Designing a minibinder against a Fis-like protein

A cysteine, the only one in this putative bacterial Fis-like DNA-binding protein, sits amid the helical, largely hydrophobic surface that a 67-residue minibinder was modelled against.

Target sequence: MMENSFMTQIARQMAPLNKCVREALEDYFDNLDGHKVTRLYEMVLKEIEAPLFKAVMKHTKNNQSNAATLLGLSRGTLRKKLKQYKLEINS

Starting binder: MSKPERVQKIALKYLKEALKKIKDPLKKVAAAISTSLLYLVIVQSDDDDISDEEIADIIEDFVESFL

Structure prediction before any mutation:
């Protein structure tokens, strides 16, 4: 199997950042003090989506099609989320 | 040093410093995940000549949004 060397280098360099994610999750679970969490995925997405979409839109110079491709979302889904977070460009 | 290595080192430095200051455990998780995604955005940009100072400015401002 041939590996893409650019993607392999990106993945290798992500490993220390991924460790920080794992440690942060362990800390989160340790601080629940017995409380149950049933919607963690949604809770985390709400905290990150606005700043993430803002940064990606800035990077793509507000090109929604390129931003959707980068994020792996359909253009319709991205447009809905941009409206939800009040990040759409209204002209 | 390659751009991915440069960005990773800077991102990790500022993320770890921010994680010490962030009080909300959920925001710690969000900051870590978002920083990993920002790493991908910067590494994949066309600006291969971006300086370490510019990378640091971008990442520092970003992680501070979670404080």
């Amino acid at each position: 199997m041939m590996e893409n060397s650019f993607m392999t280098q990106i993945a290798r360099q992500m490993a220390p950042l991924n460790k920080c994610v794992r440690e942060a999750l362990e800390d989160y679970f340790d601080n629940l003090d017995g409380h149950k969490v049933t919607r963690l995925y949604e809770m985390v997405l709400k905290e990150i989506e606005a700043p993430l979409f803002k940064a990606v839109m800035k990077h793509t110079k507000n090109n929604q099609s390129n931003a959707a491709t980068l994020l792996g979302l359909s253009r319709g889904t991205l447009r809905k989320k941009l409206k939800q977070y009040k990040l759409e460009i209204n002209s | 040093m390659s751009k991915p290595e440069r960005v990773q080192k800077i991102a990790l430095k500022y993320l770890k410093e921010a994680l010490k200051k962030i009080k909300d455990p959920l925001k710690k998780v969000a900051a870590a995940i978002s920083t990993s995604l920002l790493y991908l955005v910067i590494v994949q940009s066309d600006d291969d000549d971006i300086s370490d100072e510019e990378i640091a400015d971008i990442i520092e401002d970003f992680v501070e949004s979670f404080l």

All structures and binding effects here, however plausible, were computed and not measured. Each candidate was built on the best design so far, the incumbent, and compared with it. Every substitution refers to the binder.

Engineered into the starting design, E17K was predicted to preserve binding. Neither glutamate nor lysine made steady target contact from this first-helix position, which probably explains why reversing the charge mattered so little. The incumbent stayed.

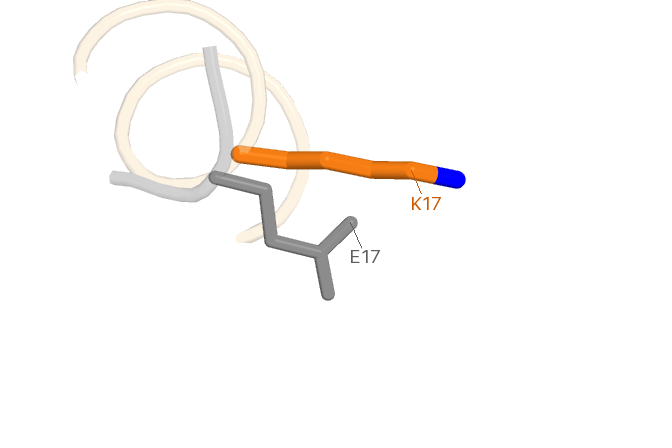
E17K, with no target residue close enough to draw; close-ups show old side chains in gray, new ones in orange and target residues in blue. The close-ups each come from a single predicted structure, whose polar contacts are dashed; the discussion ignores those that don't recur across predictions.

The modelled grip of the Y39I variant loosened sharply. Tyr39, on the binder's second helix, had lain against the target's Ile10, Gln13, Met14 and Leu17 and hydrogen-bonded to the Ile10 backbone. Isoleucine yielded no reliable complex, perhaps because a short, branched side chain could not span that patch, and was dropped.

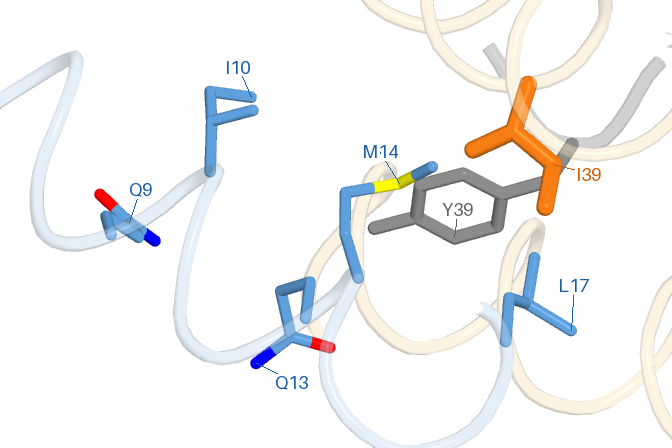
Y39I beside the target's Ile10, Gln13, Met14 and Leu17.

L38A appeared neutral in the predictions. Leu38, on the second helix, had only grazed the target's Ala55, so there was presumably little to lose when alanine fell out of contact. It was not kept.

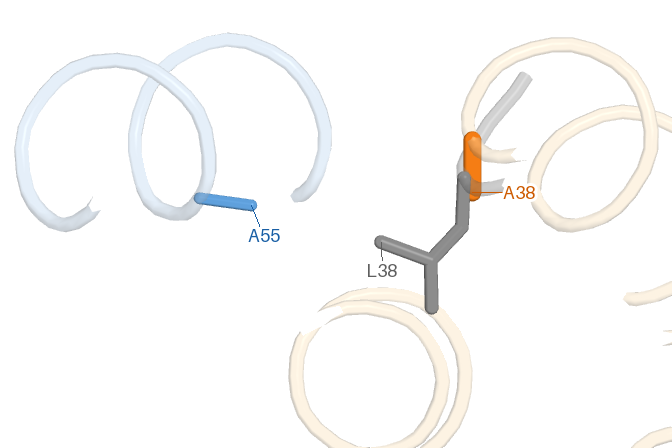
L38A beside the target's Ala55.

The model estimated that S2T with L12F did not change binding. Threonine, in the binder's opening loop, retained serine's hydrogen bond to the target's Gln9 and also rested against it. Phenylalanine, on the first helix, added the target's Cys20 to leucine's partners, Pro16 and Leu17. The extra contact brought no clear benefit, and the incumbent stood.

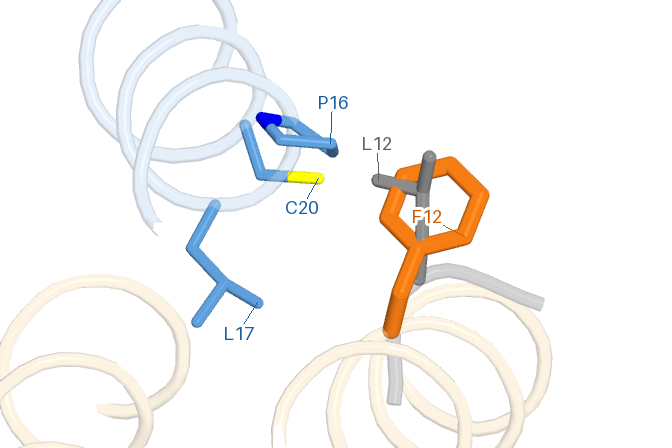
L12F beside the target's Pro16, Leu17 and Cys20.

In this binder, L26V with F62Y reduced predicted binding and was set aside. On the second helix, valine kept leucine's contacts with the target's Tyr28, Met43 and Val44 but no longer reached Glu47. On the third, tyrosine spread from the target's Pro51 onto Leu52 and Ala55. Either the shorter reach or a hydroxyl on that nonpolar surface could have been responsible.

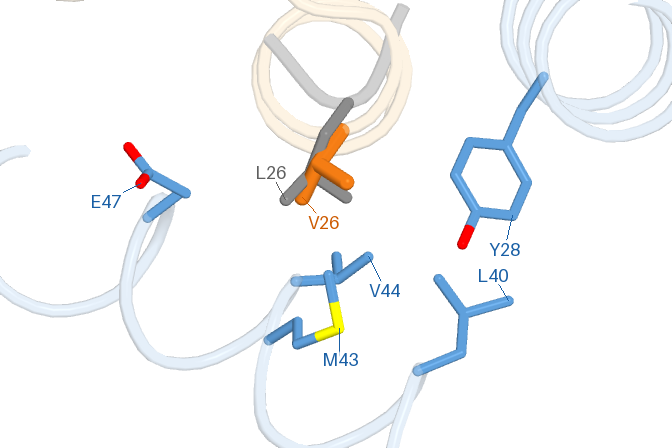
L26V beside the target's Tyr28, Met43, Val44 and Glu47.

Introduced together, Q8N and A32H loosened computed binding greatly and were discarded. Gln8, on the first helix, had hydrogen-bonded to the target's Gln13, while Ala32, on the second, had nestled against its Cys20 and Val21. The variant could not be placed with confidence. Histidine crowding an alanine-sized space was a plausible cause, though neither substitution was tested alone.

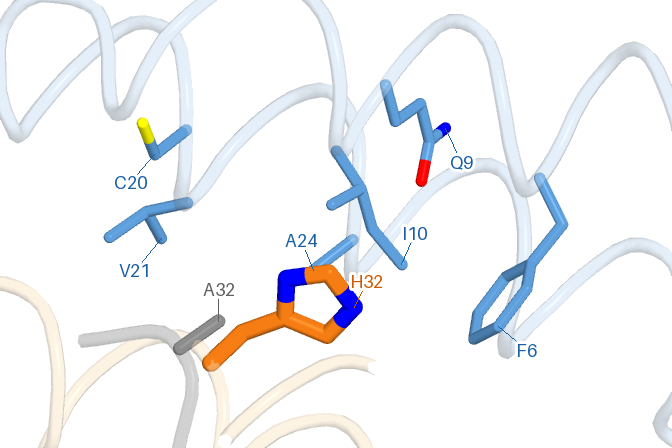
A32H beside the target's Cys20, Val21 and Ala24.

The predicted grip of the Y39L variant was far looser, and the incumbent remained. Leucine touched only the target's Leu17, giving up tyrosine's backbone hydrogen bond and its contacts with Ile10, Gln13 and Met14. In this background, hydrophobicity without the ring's reach seemed insufficient.

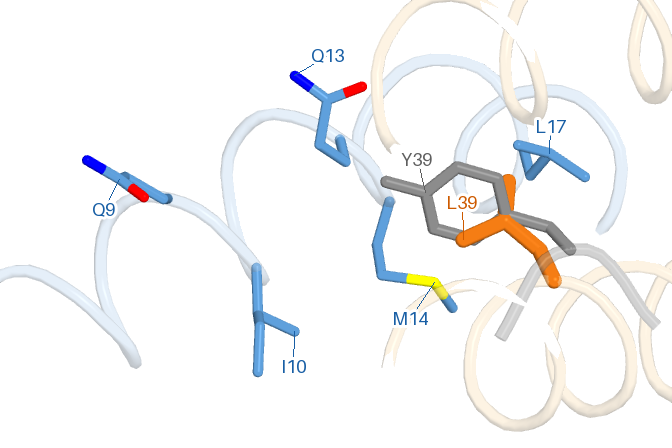
Y39L beside the target's Ile10, Gln13, Met14 and Leu17.

By the calculations, L12R appeared to leave binding unaffected. Arginine merely brushed the target's Pro16, Leu17 and Cys20, while the binder's Gln8 gained contact with the first two, possibly making up for leucine's lost packing. It was not adopted.

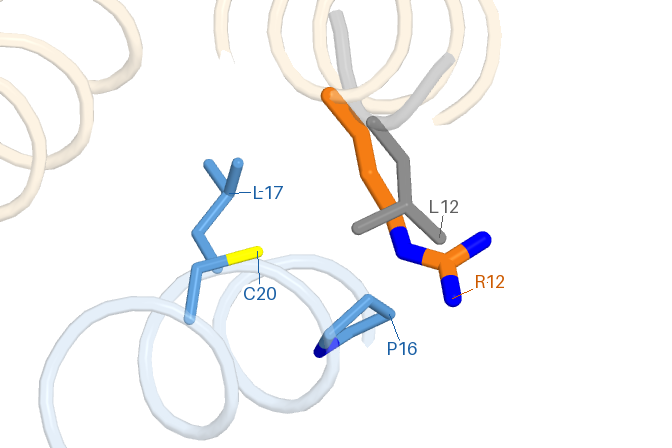
L12R beside the target's Pro16, Leu17 and Cys20.

The model estimated that L40N diminished binding, so leucine stayed. Asparagine still met the target's Met14 from the second helix, but a polar amide likely made a poor partner for methionine. The binder's Leu37 and Leu26 also lost touch with the target's Leu52 and Val44, respectively.

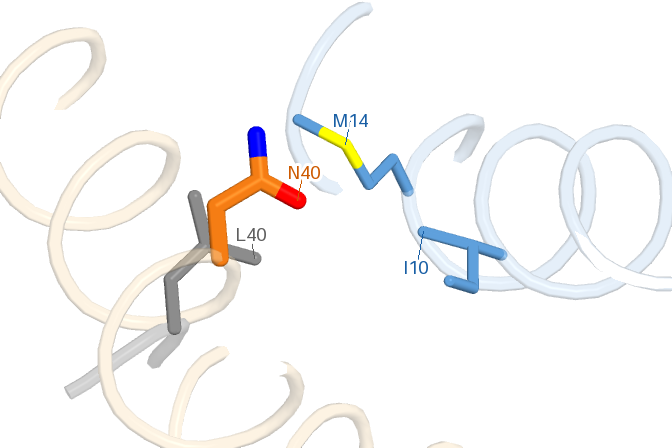
L40N beside the target's Ile10 and Met14.

S34A boosted predicted binding and became the incumbent. Both serine and alanine sat against the target's Ile48, but alanine favors a helix and spares the cost of burying a hydroxyl, either of which may have helped. Elsewhere, the binder's Ser45 gained a hydrogen bond to the target's His59, and its Asp57 a salt bridge to Lys58.

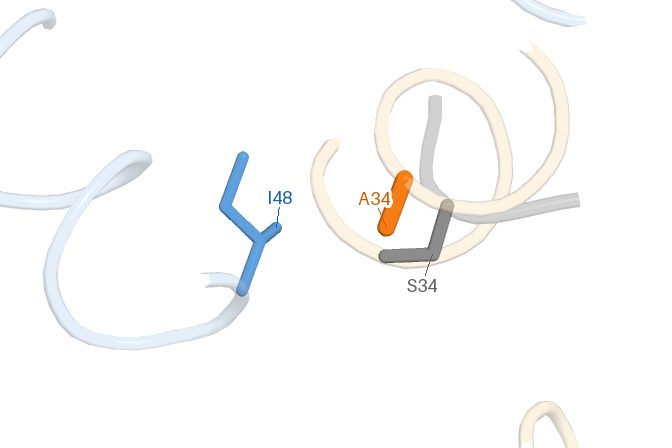
S34A beside the target's Ile48.

Built into the new incumbent, V29F preserved modelled binding and was not retained. This second-helix position stayed on the target's Ala24 and Leu25 and exchanged Tyr28 for Val44. There seemed to be room for a ring, but no reward for it.

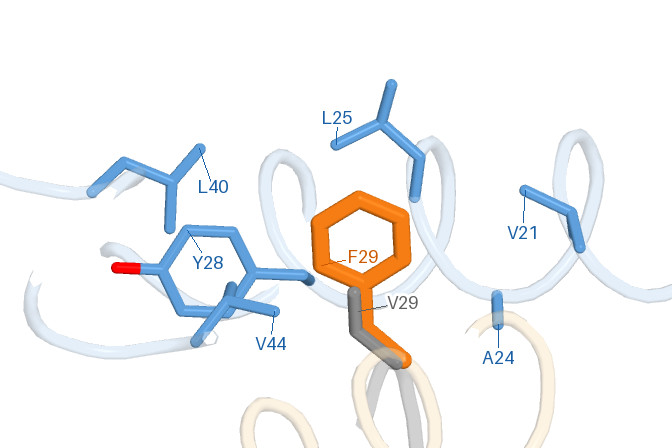
V29F beside the target's Ala24, Leu25, Tyr28 and Val44.

The computed grip of the variant carrying Q8G and T35V tightened, and both were carried forward. Glycine surrendered the hydrogen bond to the target's Gln13, and valine, on the second helix, skimmed its Leu17 just as threonine had. The binder's Tyr39 and Ser45 also lost their hydrogen bonds to the target. The contacts did not explain the gain, and neither substitution could be credited alone.

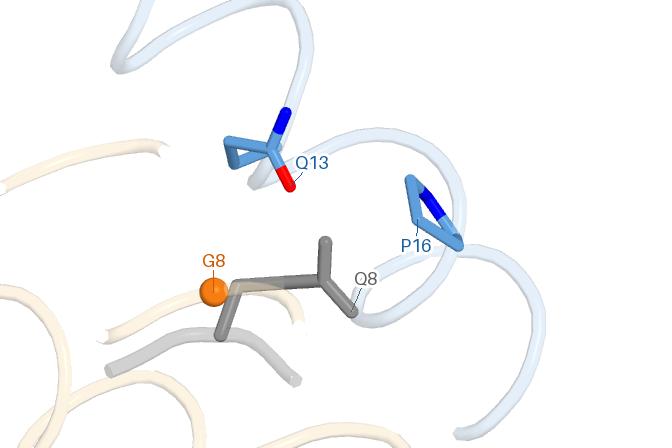
Q8G beside the target's Gln13 and Pro16.

Y39F appeared neutral in the model. Phenylalanine covered the target's Gln13, Met14 and Leu17, as tyrosine did, and reached Ile10 too. With its hydrogen bond already gone in this incumbent, the hydroxyl was apparently dispensable. Tyrosine nevertheless stayed.

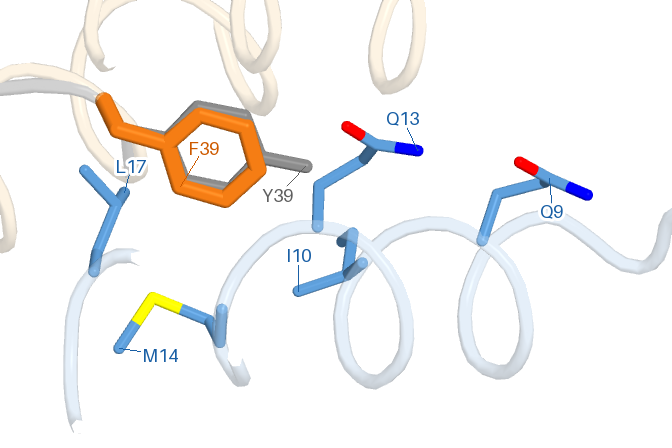
Y39F beside the target's Ile10, Gln13, Met14 and Leu17.

The model estimated that L26K greatly diminished binding, and it was dropped. Lysine formed a salt bridge with the target's Glu47 and stayed on Tyr28 and Met43, but lost Val44. The binder's Pro25 and Lys27 shed contacts as well. The ion pair probably could not repay the cost of placing a charge in this mostly hydrophobic patch.

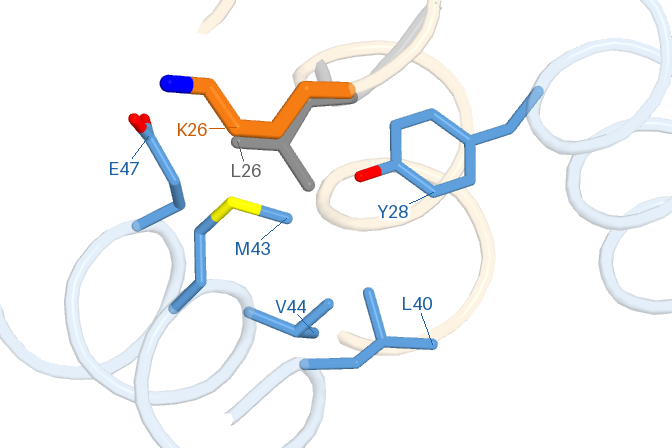
L26K beside the target's Tyr28, Met43, Val44 and Glu47.

In this binder, F62L boosted predicted binding by a wide margin and took over as incumbent. Leucine kept phenylalanine's contacts with the target's Pro51 and Ala55 and released Leu52. Meanwhile, the binder's Leu38 met the target's Ala55, Ile42 reached His59, and Ser45 regained its hydrogen bond to that histidine. The smaller side chain may have let the helices settle closer.

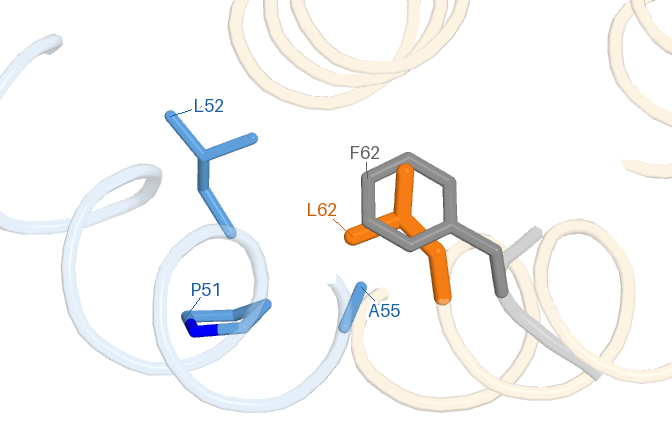
F62L beside the target's Pro51, Leu52 and Ala55.

Added to that design, V41I was predicted to preserve binding. From the second helix, isoleucine touched the same target residues as valine, Val56 and Leu70, so the extra carbon apparently offered nothing new. Valine remained.

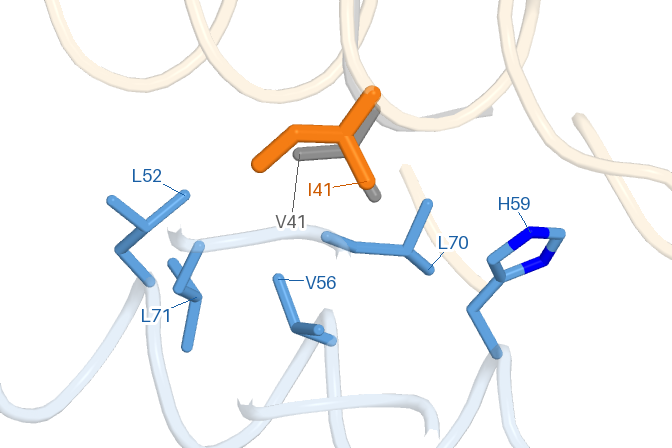
V41I beside the target's Val56 and Leu70.

The modelled grip of Y39L, retested on this incumbent, neither tightened nor loosened, and tyrosine was retained. Leucine held the target's Met14 and Leu17 but lost Ile10 and Gln13, while the binder's Ser36 gained contact with Met14. The same substitution had been very costly in the starting design, which suggested that the improved interface depended less on the ring.

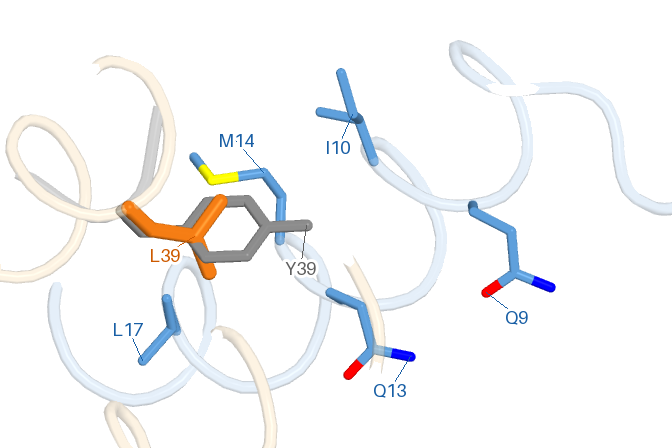
Y39L in the later background, beside the target's Ile10, Gln13, Met14 and Leu17.

A30I appeared to compromise computed binding and was not kept. Isoleucine added the target's Val44 to alanine's contact with Glu47, but its second-helix neighbors paid: Leu26 lost the target's Glu47, and Val29 lost Val44. The added bulk probably displaced them.

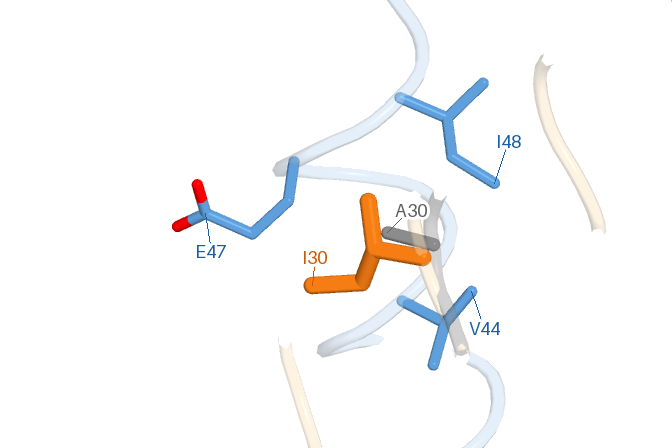
A30I beside the target's Val44, Glu47 and Ile48.

The best design overall carried Q8G, S34A, T35V and F62L. It had a confidently modelled interface and was predicted to bind far better than the start.

Final binder: MSKPERVGKIALKYLKEALKKIKDPLKKVAAAIAVSLLYLVIVQSDDDDISDEEIADIIEDLVESFL

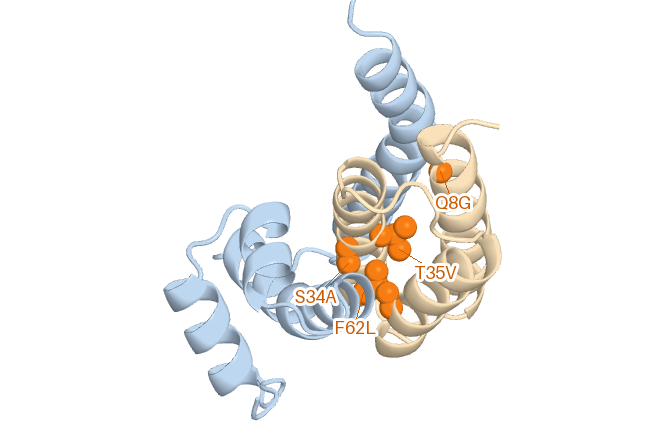
The final complex, with the target in pale blue, the binder in pale orange and side chains that differ from the start as orange spheres.

The predictions favored a binder whose second helix carried the interface with well-fitted nonpolar side chains. They preferred leucine at binder position 26, against the target's Tyr28 and Met43, and at 40, against Met14. Alanine suited position 30, facing the target's Glu47, and 34, facing Ile48; it was also the safer choice at 32, facing Cys20 and Val21. An aromatic ring at 39, over the target's Ile10, Gln13, Met14 and Leu17, was the most dependable option, although leucine sufficed in the improved binder. On the third helix, leucine outperformed phenylalanine at 62, against the target's Pro51 and Ala55.

Binder positions 12, 17, 29, 38 and 41 tolerated the changes tried. The predictions argued against a charge at 26, an amide at 40, added bulk at 30 and isoleucine at 39 in the starting background. Overall, they favored side chains that matched the size and nonpolar character of the target surface over ones that simply added contacts.